The surface covered by the binder consists of a loop and neighbouring helices on the putative NADH-ubiquinone oxidoreductase B18-like subunit from Debaryomycetaceae. The binder is a nanobody (VHH) of 117 residues, numbered sequentially along its chain and not by an antibody scheme. All structures and changes in binding reported here are computed, and none is measured.

The target sequence is: MAHTENYEYPPIPSQQELDDSNVPFFHRDKCAAHLINYYKCLDKGTSFCNKTKDEFYKCQYLALKERLDNHTKQTH

The starting nanobody is: QLQLVESGGGLVQAGGSLRLSCTASGSTFGMGWFRQGPGKEREFVASINAFTGGTYYVDSVKGRFTISRDNAKNTLYLQMNSLKSEDTAVYYCAAAVDPFPRGPDHWGKGTRVTVSS

In silico complex, binder last:
Amino acid sequence: MAHTENYEYPPIPSQQELDDSNVPFFHRDKCAAHLINYYKCLDKGTSFCNKTKDEFYKCQYLALKERLDNHTKQTH
Amino acid sequence: QLQLVESGGGLVQAGGSLRLSCTASGSTFGMGWFRQGPGKEREFVASINAFTGGTYYVDSVKGRFTISRDNAKNTLYLQMNSLKSEDTAVYYCAAAVDPFPRGPDHWGKGTRVTVSS
Repeated sequence: MAHTENYEYPPIPSQQELDDSNVPFFHRDKCAAHLINYYKCLDKGTSFCNKTKDEFYKCQYLALKERLDNHTKQTH
Repeated sequence: QLQLVESGGGLVQAGGSLRLSCTASGSTFGMGWFRQGPGKEREFVASINAFTGGTYYVDSVKGRFTISRDNAKNTLYLQMNSLKSEDTAVYYCAAAVDPFPRGPDHWGKGTRVTVSS
């Protein structure tokens, strides 16, 4: 079993930080700080941003899994 | 081409409630509501991520508005409670079919909400 309870989501960025970082309107959730880190890496002009990108995708996957696990509990 | 069709707007007294609906003709990565009040710029209201289910609200509507989505019907909702005259606006359904858009890439025609005192 994946231990989503042990994963710590990053702090939610302020509205000002979300706006300044041009976070897409639907990515303003508990994974937003990882997306900002990915965008900061890209702004350096490097193509070597897999680490920050993978952190964002890991967060997205864990959030999806939580959503699906909560749905499964409700169907019982 | 993705189509977004809003409904549910109307005239309501202050303190009242309305529920807006928006049906999408196809899949999206995210959806949201924007509004444009008289003489104002269009502003963000609320959004939902189609993958994570995460939601986000502008401060002025927190605790009063609830965004939700029925995936089976491909329909976005905005439940608006404790309505104020300041909420008077044309409400636009917005969507992105790109996972990392600069902004919404599809818009509905809007549905008018008028809150009378």

Each candidate carries one substitution in the binder and is compared with the baseline, the best design up to that point.

Ser47Tyr can be thought of as a downgrade to predicted binding. The binder's serine rests against target Phe25 and hydrogen-bonds to its backbone, whereas the tyrosine candidate cannot be placed reliably on the target. A large ring probably does not fit where a short side chain reaches the target's main chain.

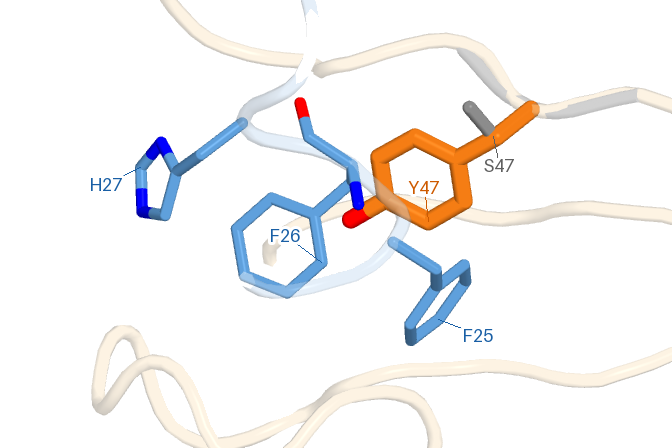
Ser47Tyr is laid onto the baseline pose, with the old side chain in gray, the new one in orange and target Phe25, Phe26 and His27 in blue. Throughout, dashed lines are the polar contacts of just the one model drawn; a bond that most other predictions lack is treated as absent in the text.

With Thr55Asn, the modelled interaction is undermined. The threonine only grazes target Arg28, and the asparagine candidate has no dependable bound arrangement. So slight an original contact does not explain the loss.

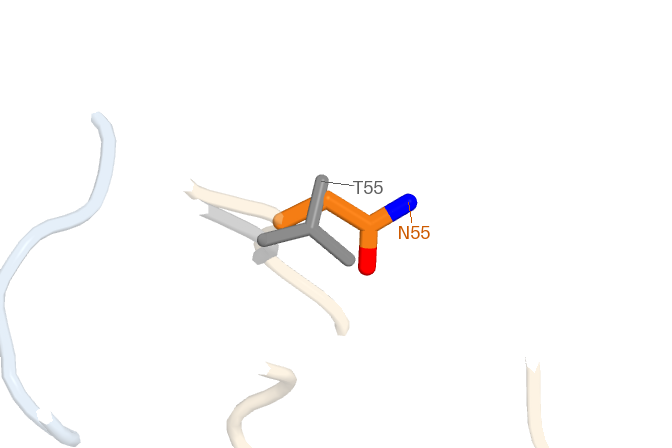
Thr55Asn is shown with no target residue close enough to be drawn.

Pro104Phe improves predicted affinity for the target. Proline lies against target Phe25 alone, while phenylalanine reaches both Phe25 and Phe26, suggesting that a larger ring better covers this aromatic pair. Elsewhere, binder Tyr56 trades its contact with target Leu18 for one with Phe25 and gains hydrogen bonds to Gln15 and Arg28, while binder Pro101 loosens from target Pro24. The candidate becomes the baseline.

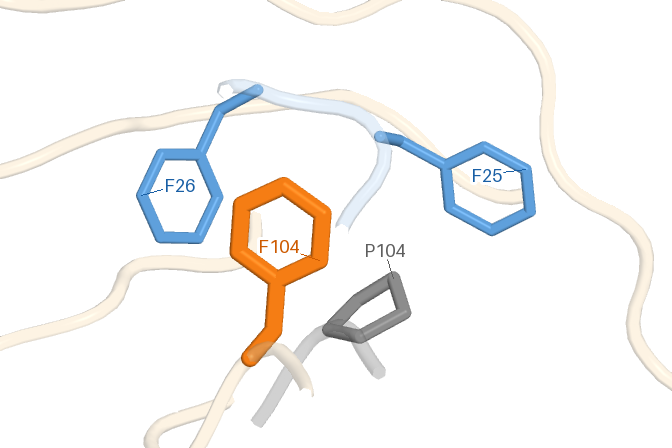
Pro104Phe is shown with target Phe25 and Phe26.

According to the structural model, Ser47Tyr, now made alongside Phe104, greatly decreases binding. Serine in this baseline touches both target Phe25 and Phe26 and keeps its bond to the Phe25 backbone. Tyrosine again leaves the placement uncertain, so the difficulty appears to belong to position 47 itself.

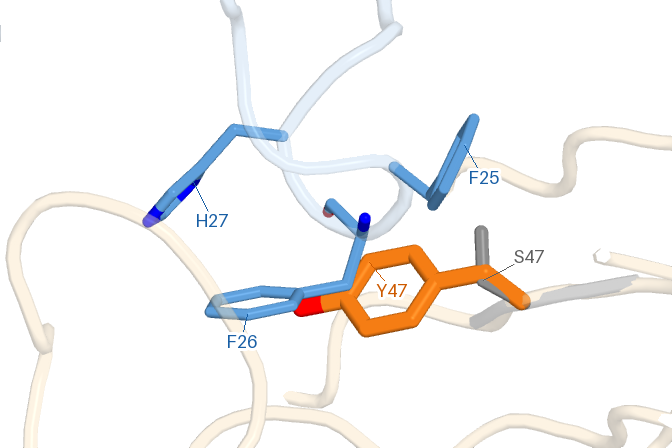
Ser47Tyr is laid onto the baseline pose beside target Phe25, Phe26 and His27.

Ser47Lys amounts to a large downgrade in expected binding. No reliable complex emerges to replace the serine's contacts with target Phe25 and Phe26. Lysine can donate hydrogen bonds, but its amine probably lies too far along the side chain to serve the same backbone partner.

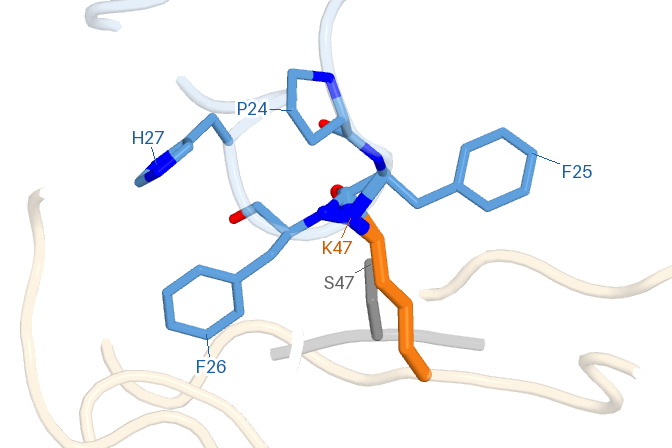
Ser47Lys is shown with target Pro24 through His27.

Owing to Asn49Tyr, the predicted interaction is severely undermined. The binder's asparagine hydrogen-bonds to target His27 and to the backbone of Phe26, and the tyrosine candidate finds no convincing position. A compact amide can donate and accept bonds at close range, a geometry that a phenol is unlikely to reproduce.

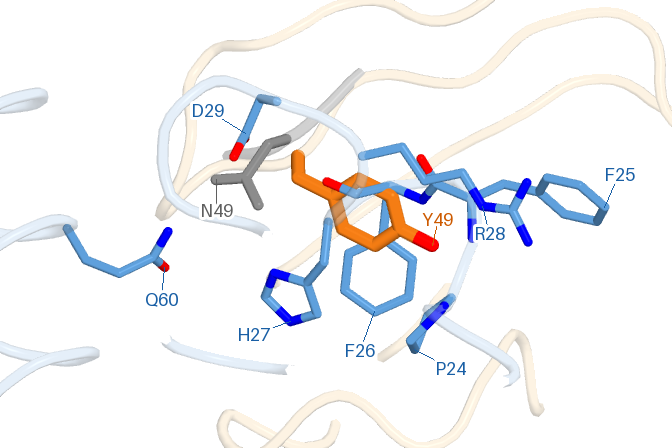
Asn49Tyr is laid onto the baseline pose among target Pro24 through Asp29 and Gln60.

Gly53Lys sharply weakens computed affinity. Glycine just brushes target Arg67, and with lysine the bound arrangement is unresolved. Added bulk and a positive charge beside the arginine are both plausible causes.

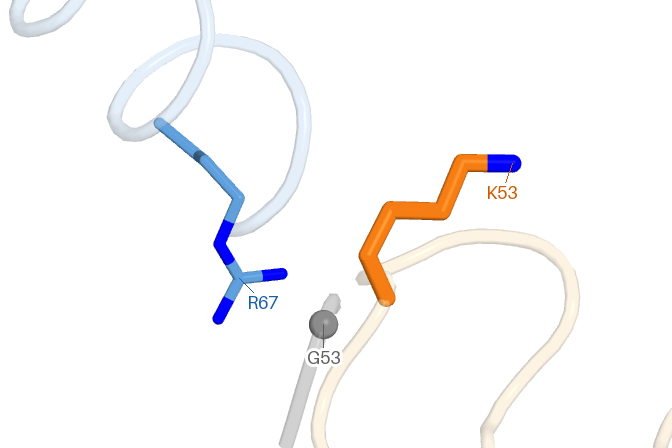
Gly53Lys is shown with target Arg67.

In the model, Asn49Ile greatly decreases binding. Isoleucine is close to asparagine in size, but its side chain cannot form the bonds to target Phe26 and His27, and the candidate is not placed with confidence. Taken with the tyrosine result, this suggests that the position needs both compactness and polarity.

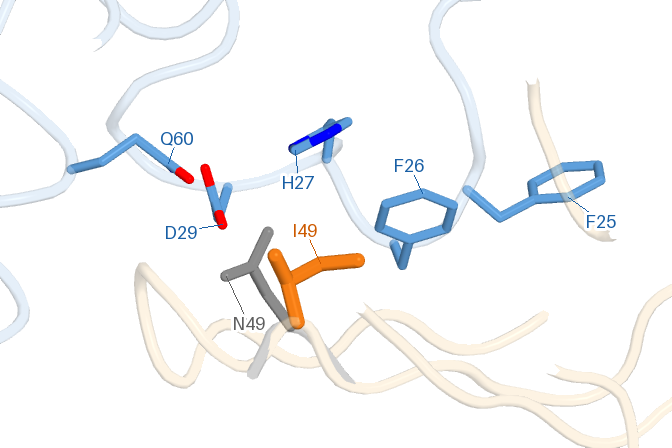
Asn49Ile is laid onto the baseline pose near target Phe25, Phe26, His27, Asp29 and Gln60.

Arg102Phe is best read as a large downgrade to predicted binding. The binder's arginine lies against target Tyr39. Although phenylalanine might in principle pair with that ring, no trustworthy complex results, perhaps because a rigid side chain lacks arginine's reach or charge.

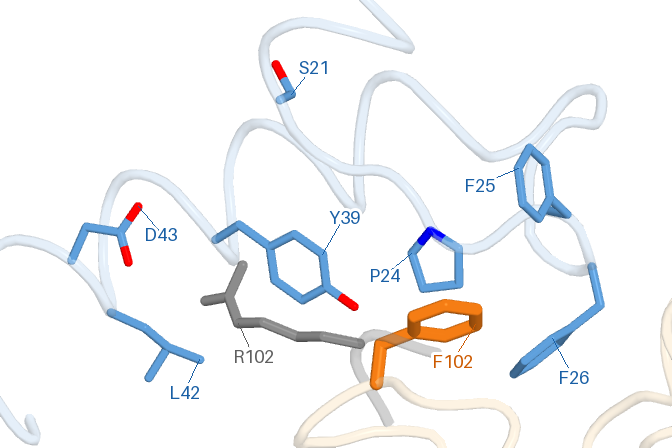
Arg102Phe is laid onto the baseline pose near target residues including Pro24, Tyr39, Leu42 and Asp43.

With Thr52Ser, the computed interaction is strongly undermined. Threonine hydrogen-bonds to target Asp29 and fits against Asp29, Gln60 and Ala63, whereas the serine candidate has no well-defined placement. Since serine retains the hydroxyl, the missing methyl group probably matters, by filling space or by orienting the bond.

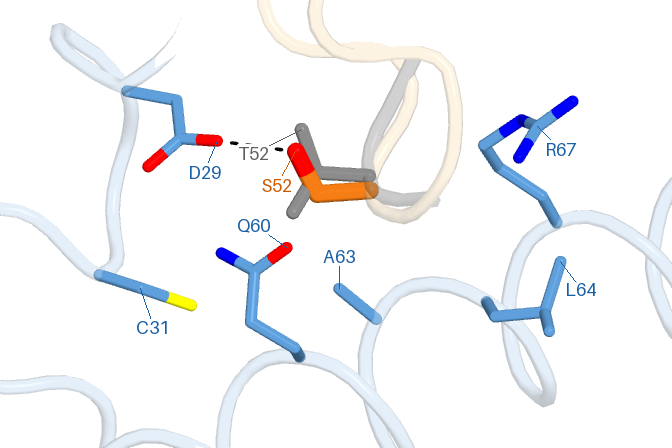
Thr52Ser is shown with target residues including Asp29, Gln60 and Ala63.

Arg102Ile weakens predicted affinity. The arginine's contact with target Tyr39 disappears, and isoleucine makes no consistent contact in its place. Both nonpolar replacements thus fall short, which points to a preference for a long, flexible, charged side chain.

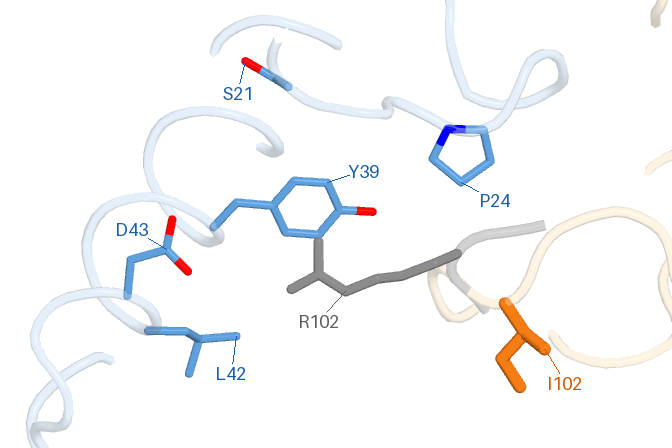
Arg102Ile is shown with target Ser21, Pro24, Tyr39, Leu42 and Asp43.

According to the model, Pro101Ser increases binding. Proline skims target Pro24, Phe26 and Tyr39, and serine skims only the first two, so local contacts do not account for the gain. Elsewhere, binder Phe29 settles against target Phe26 and His27, and binder Asn49 gains a hydrogen bond to target Gln60. Removing proline's backbone constraint may let the nanobody seat differently. The substitution joins Phe104 in the baseline.

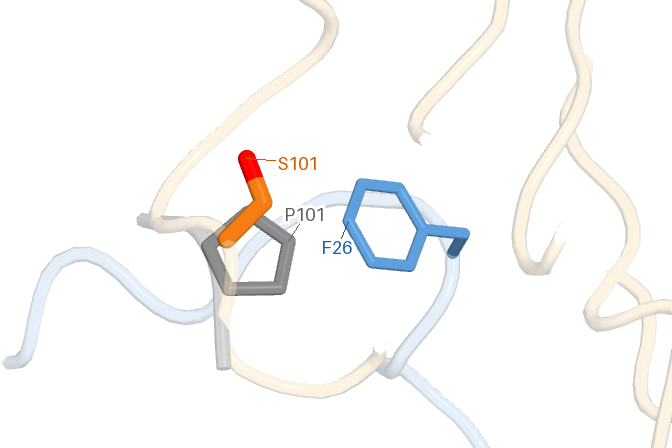
Pro101Ser is shown with target Phe26.

Gly30Pro represents a large downgrade to modelled binding. Proline presses on target Phe26, which glycine hardly reaches, and new contacts link binder Phe51 to target Leu64, backbone to backbone, and binder Thr52 to target Asp29. However, binder Phe29 loses target Phe26 and His27, and binder Asn49 loses its bond to target Gln60. Filling this space seems to disturb the neighbouring interactions.

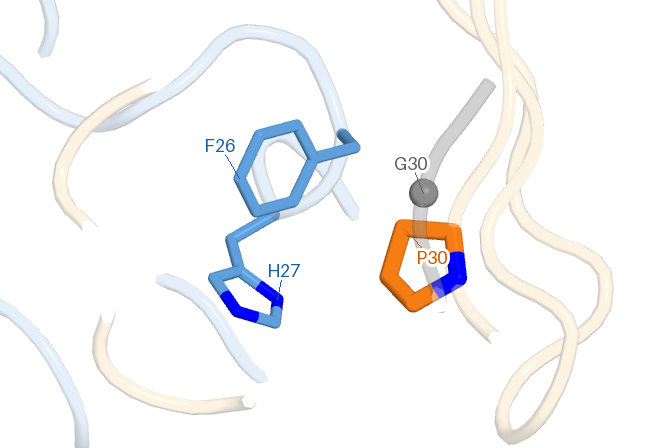
Gly30Pro is shown with target Phe26 and His27.

As a result of Gly53Gln, the predicted interaction is undermined. Glutamine turns a marginal contact with target Arg67 into close packing, and binder Thr52 gains contact with target Asp29, but the backbone of binder Phe51 loses its hydrogen bond to Arg67. As neutral glutamine and charged lysine both fare worse, glycine may serve by leaving room for that arginine.

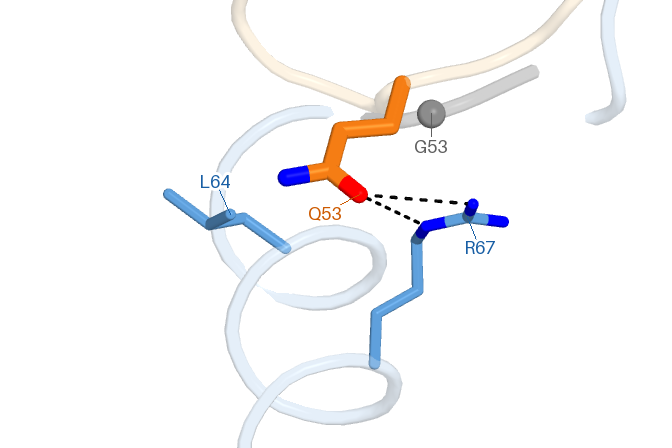
Gly53Gln is shown with target Leu64 and Arg67.

Phe100Met improves expected affinity. Phenylalanine contacts target Tyr38, Lys53, Phe56 and Tyr57, while methionine keeps only the tyrosines. Binder Ser47 also loses its contact with target Phe26, and binder Asn49 its bond to target Gln60. The contacts therefore do not explain the gain, although a flexible thioether may fit the tyrosine rings more comfortably. Met100 is carried into the baseline.

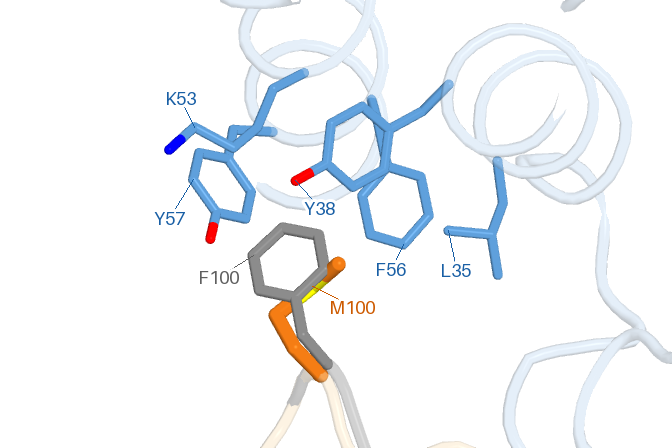
Phe100Met is shown with target Leu35, Tyr38, Lys53, Phe56 and Tyr57.

The model indicates that Gly30Leu greatly decreases binding. Glycine sits at the very edge of contact with target Phe26, and the leucine candidate cannot be positioned with any certainty. Together with proline, it suggests a need for either the small size or the backbone freedom of glycine.

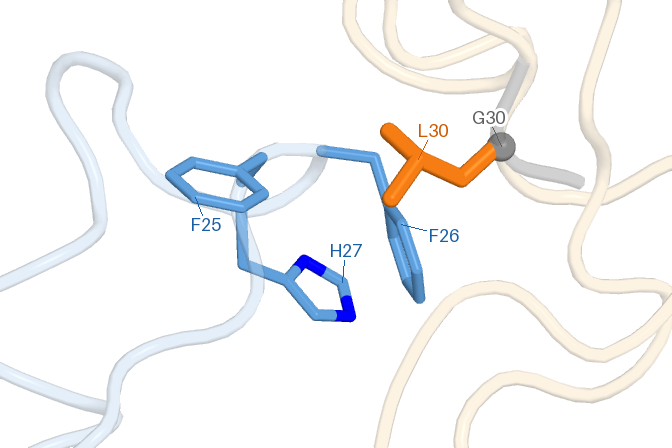
Gly30Leu is laid onto the baseline pose beside target Phe25, Phe26 and His27.

Ser101Tyr can be regarded as a downgrade to predicted binding. Like serine, tyrosine makes only glancing contact with target Pro24 and Phe26. Binder Ser47 regains target Phe26 and binder Asn49 bonds to target Asp29, but binder Phe29 loses target His27. The ring apparently adds bulk without finding a surface to cover.

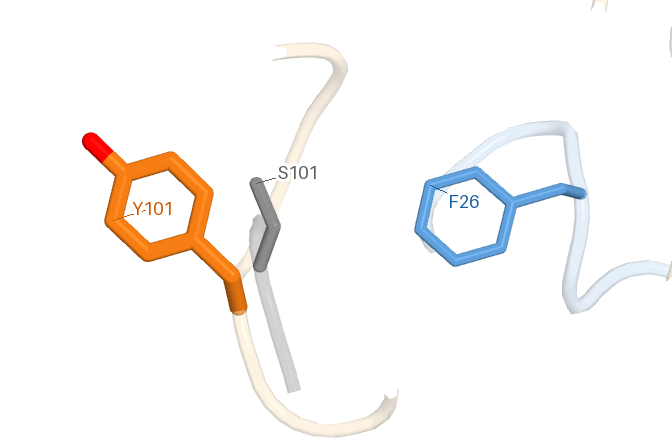
Ser101Tyr is shown with target Phe26.

With Ser47Val, the modelled interaction is severely undermined. Valine touches both target Phe25 and Phe26, where serine touches only Phe25, yet it cannot hydrogen-bond to the Phe25 backbone. Read alongside tyrosine and lysine, this implies that a short polar side chain is worth more here than extra nonpolar contact.

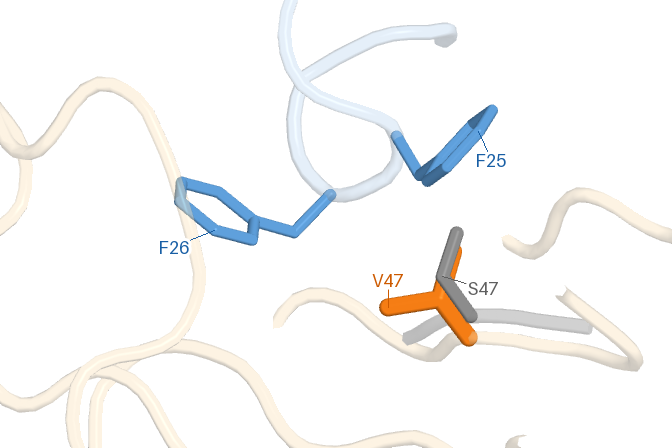
Ser47Val is shown with target Phe25 and Phe26.

The best design overall combines Phe100Met, Pro101Ser and Pro104Phe. It is predicted to bind far better than the starting nanobody, and its interface is modelled with confidence.

Its sequence is: QLQLVESGGGLVQAGGSLRLSCTASGSTFGMGWFRQGPGKEREFVASINAFTGGTYYVDSVKGRFTISRDNAKNTLYLQMNSLKSEDTAVYYCAAAVDPMSRGFDHWGKGTRVTVSS

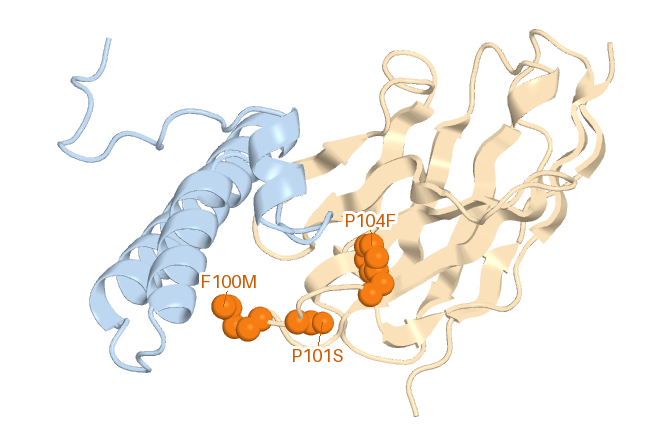
The final complex is shown with the target in pale blue, the binder in pale orange and the side chains that differ from the start as orange spheres.

The predictions favor a binder that surrounds target Phe25 and Phe26 with nonpolar side chains while hydrogen-bonding to their backbone. Binder Phe34, Phe44, Tyr56, Ala96 and an aromatic residue at 104 supply the cover, and the short polar Ser47 and Asn49 supply the bonds. Target His27 is met by binder Phe29 and the Pro99 backbone. Toward the helices, the favored binder residues are threonine at 52, linking target Asp29 with Gln60 and Ala63, methionine at 100 against target Tyr38 and Tyr57, and arginine at 102 against target Tyr39. Binder Phe51 covers target Gln60 and Leu64, and a small serine is preferred at binder position 101.

The same predictions disfavor bulky or nonpolar replacements at binder positions 47 and 49, loss of the methyl group at 52, nonpolar residues at 102, and side chains in place of the glycines at 30 and 53. On this surface, extra packing is not expected to help when it costs a hydrogen bond to the main chain of either partner.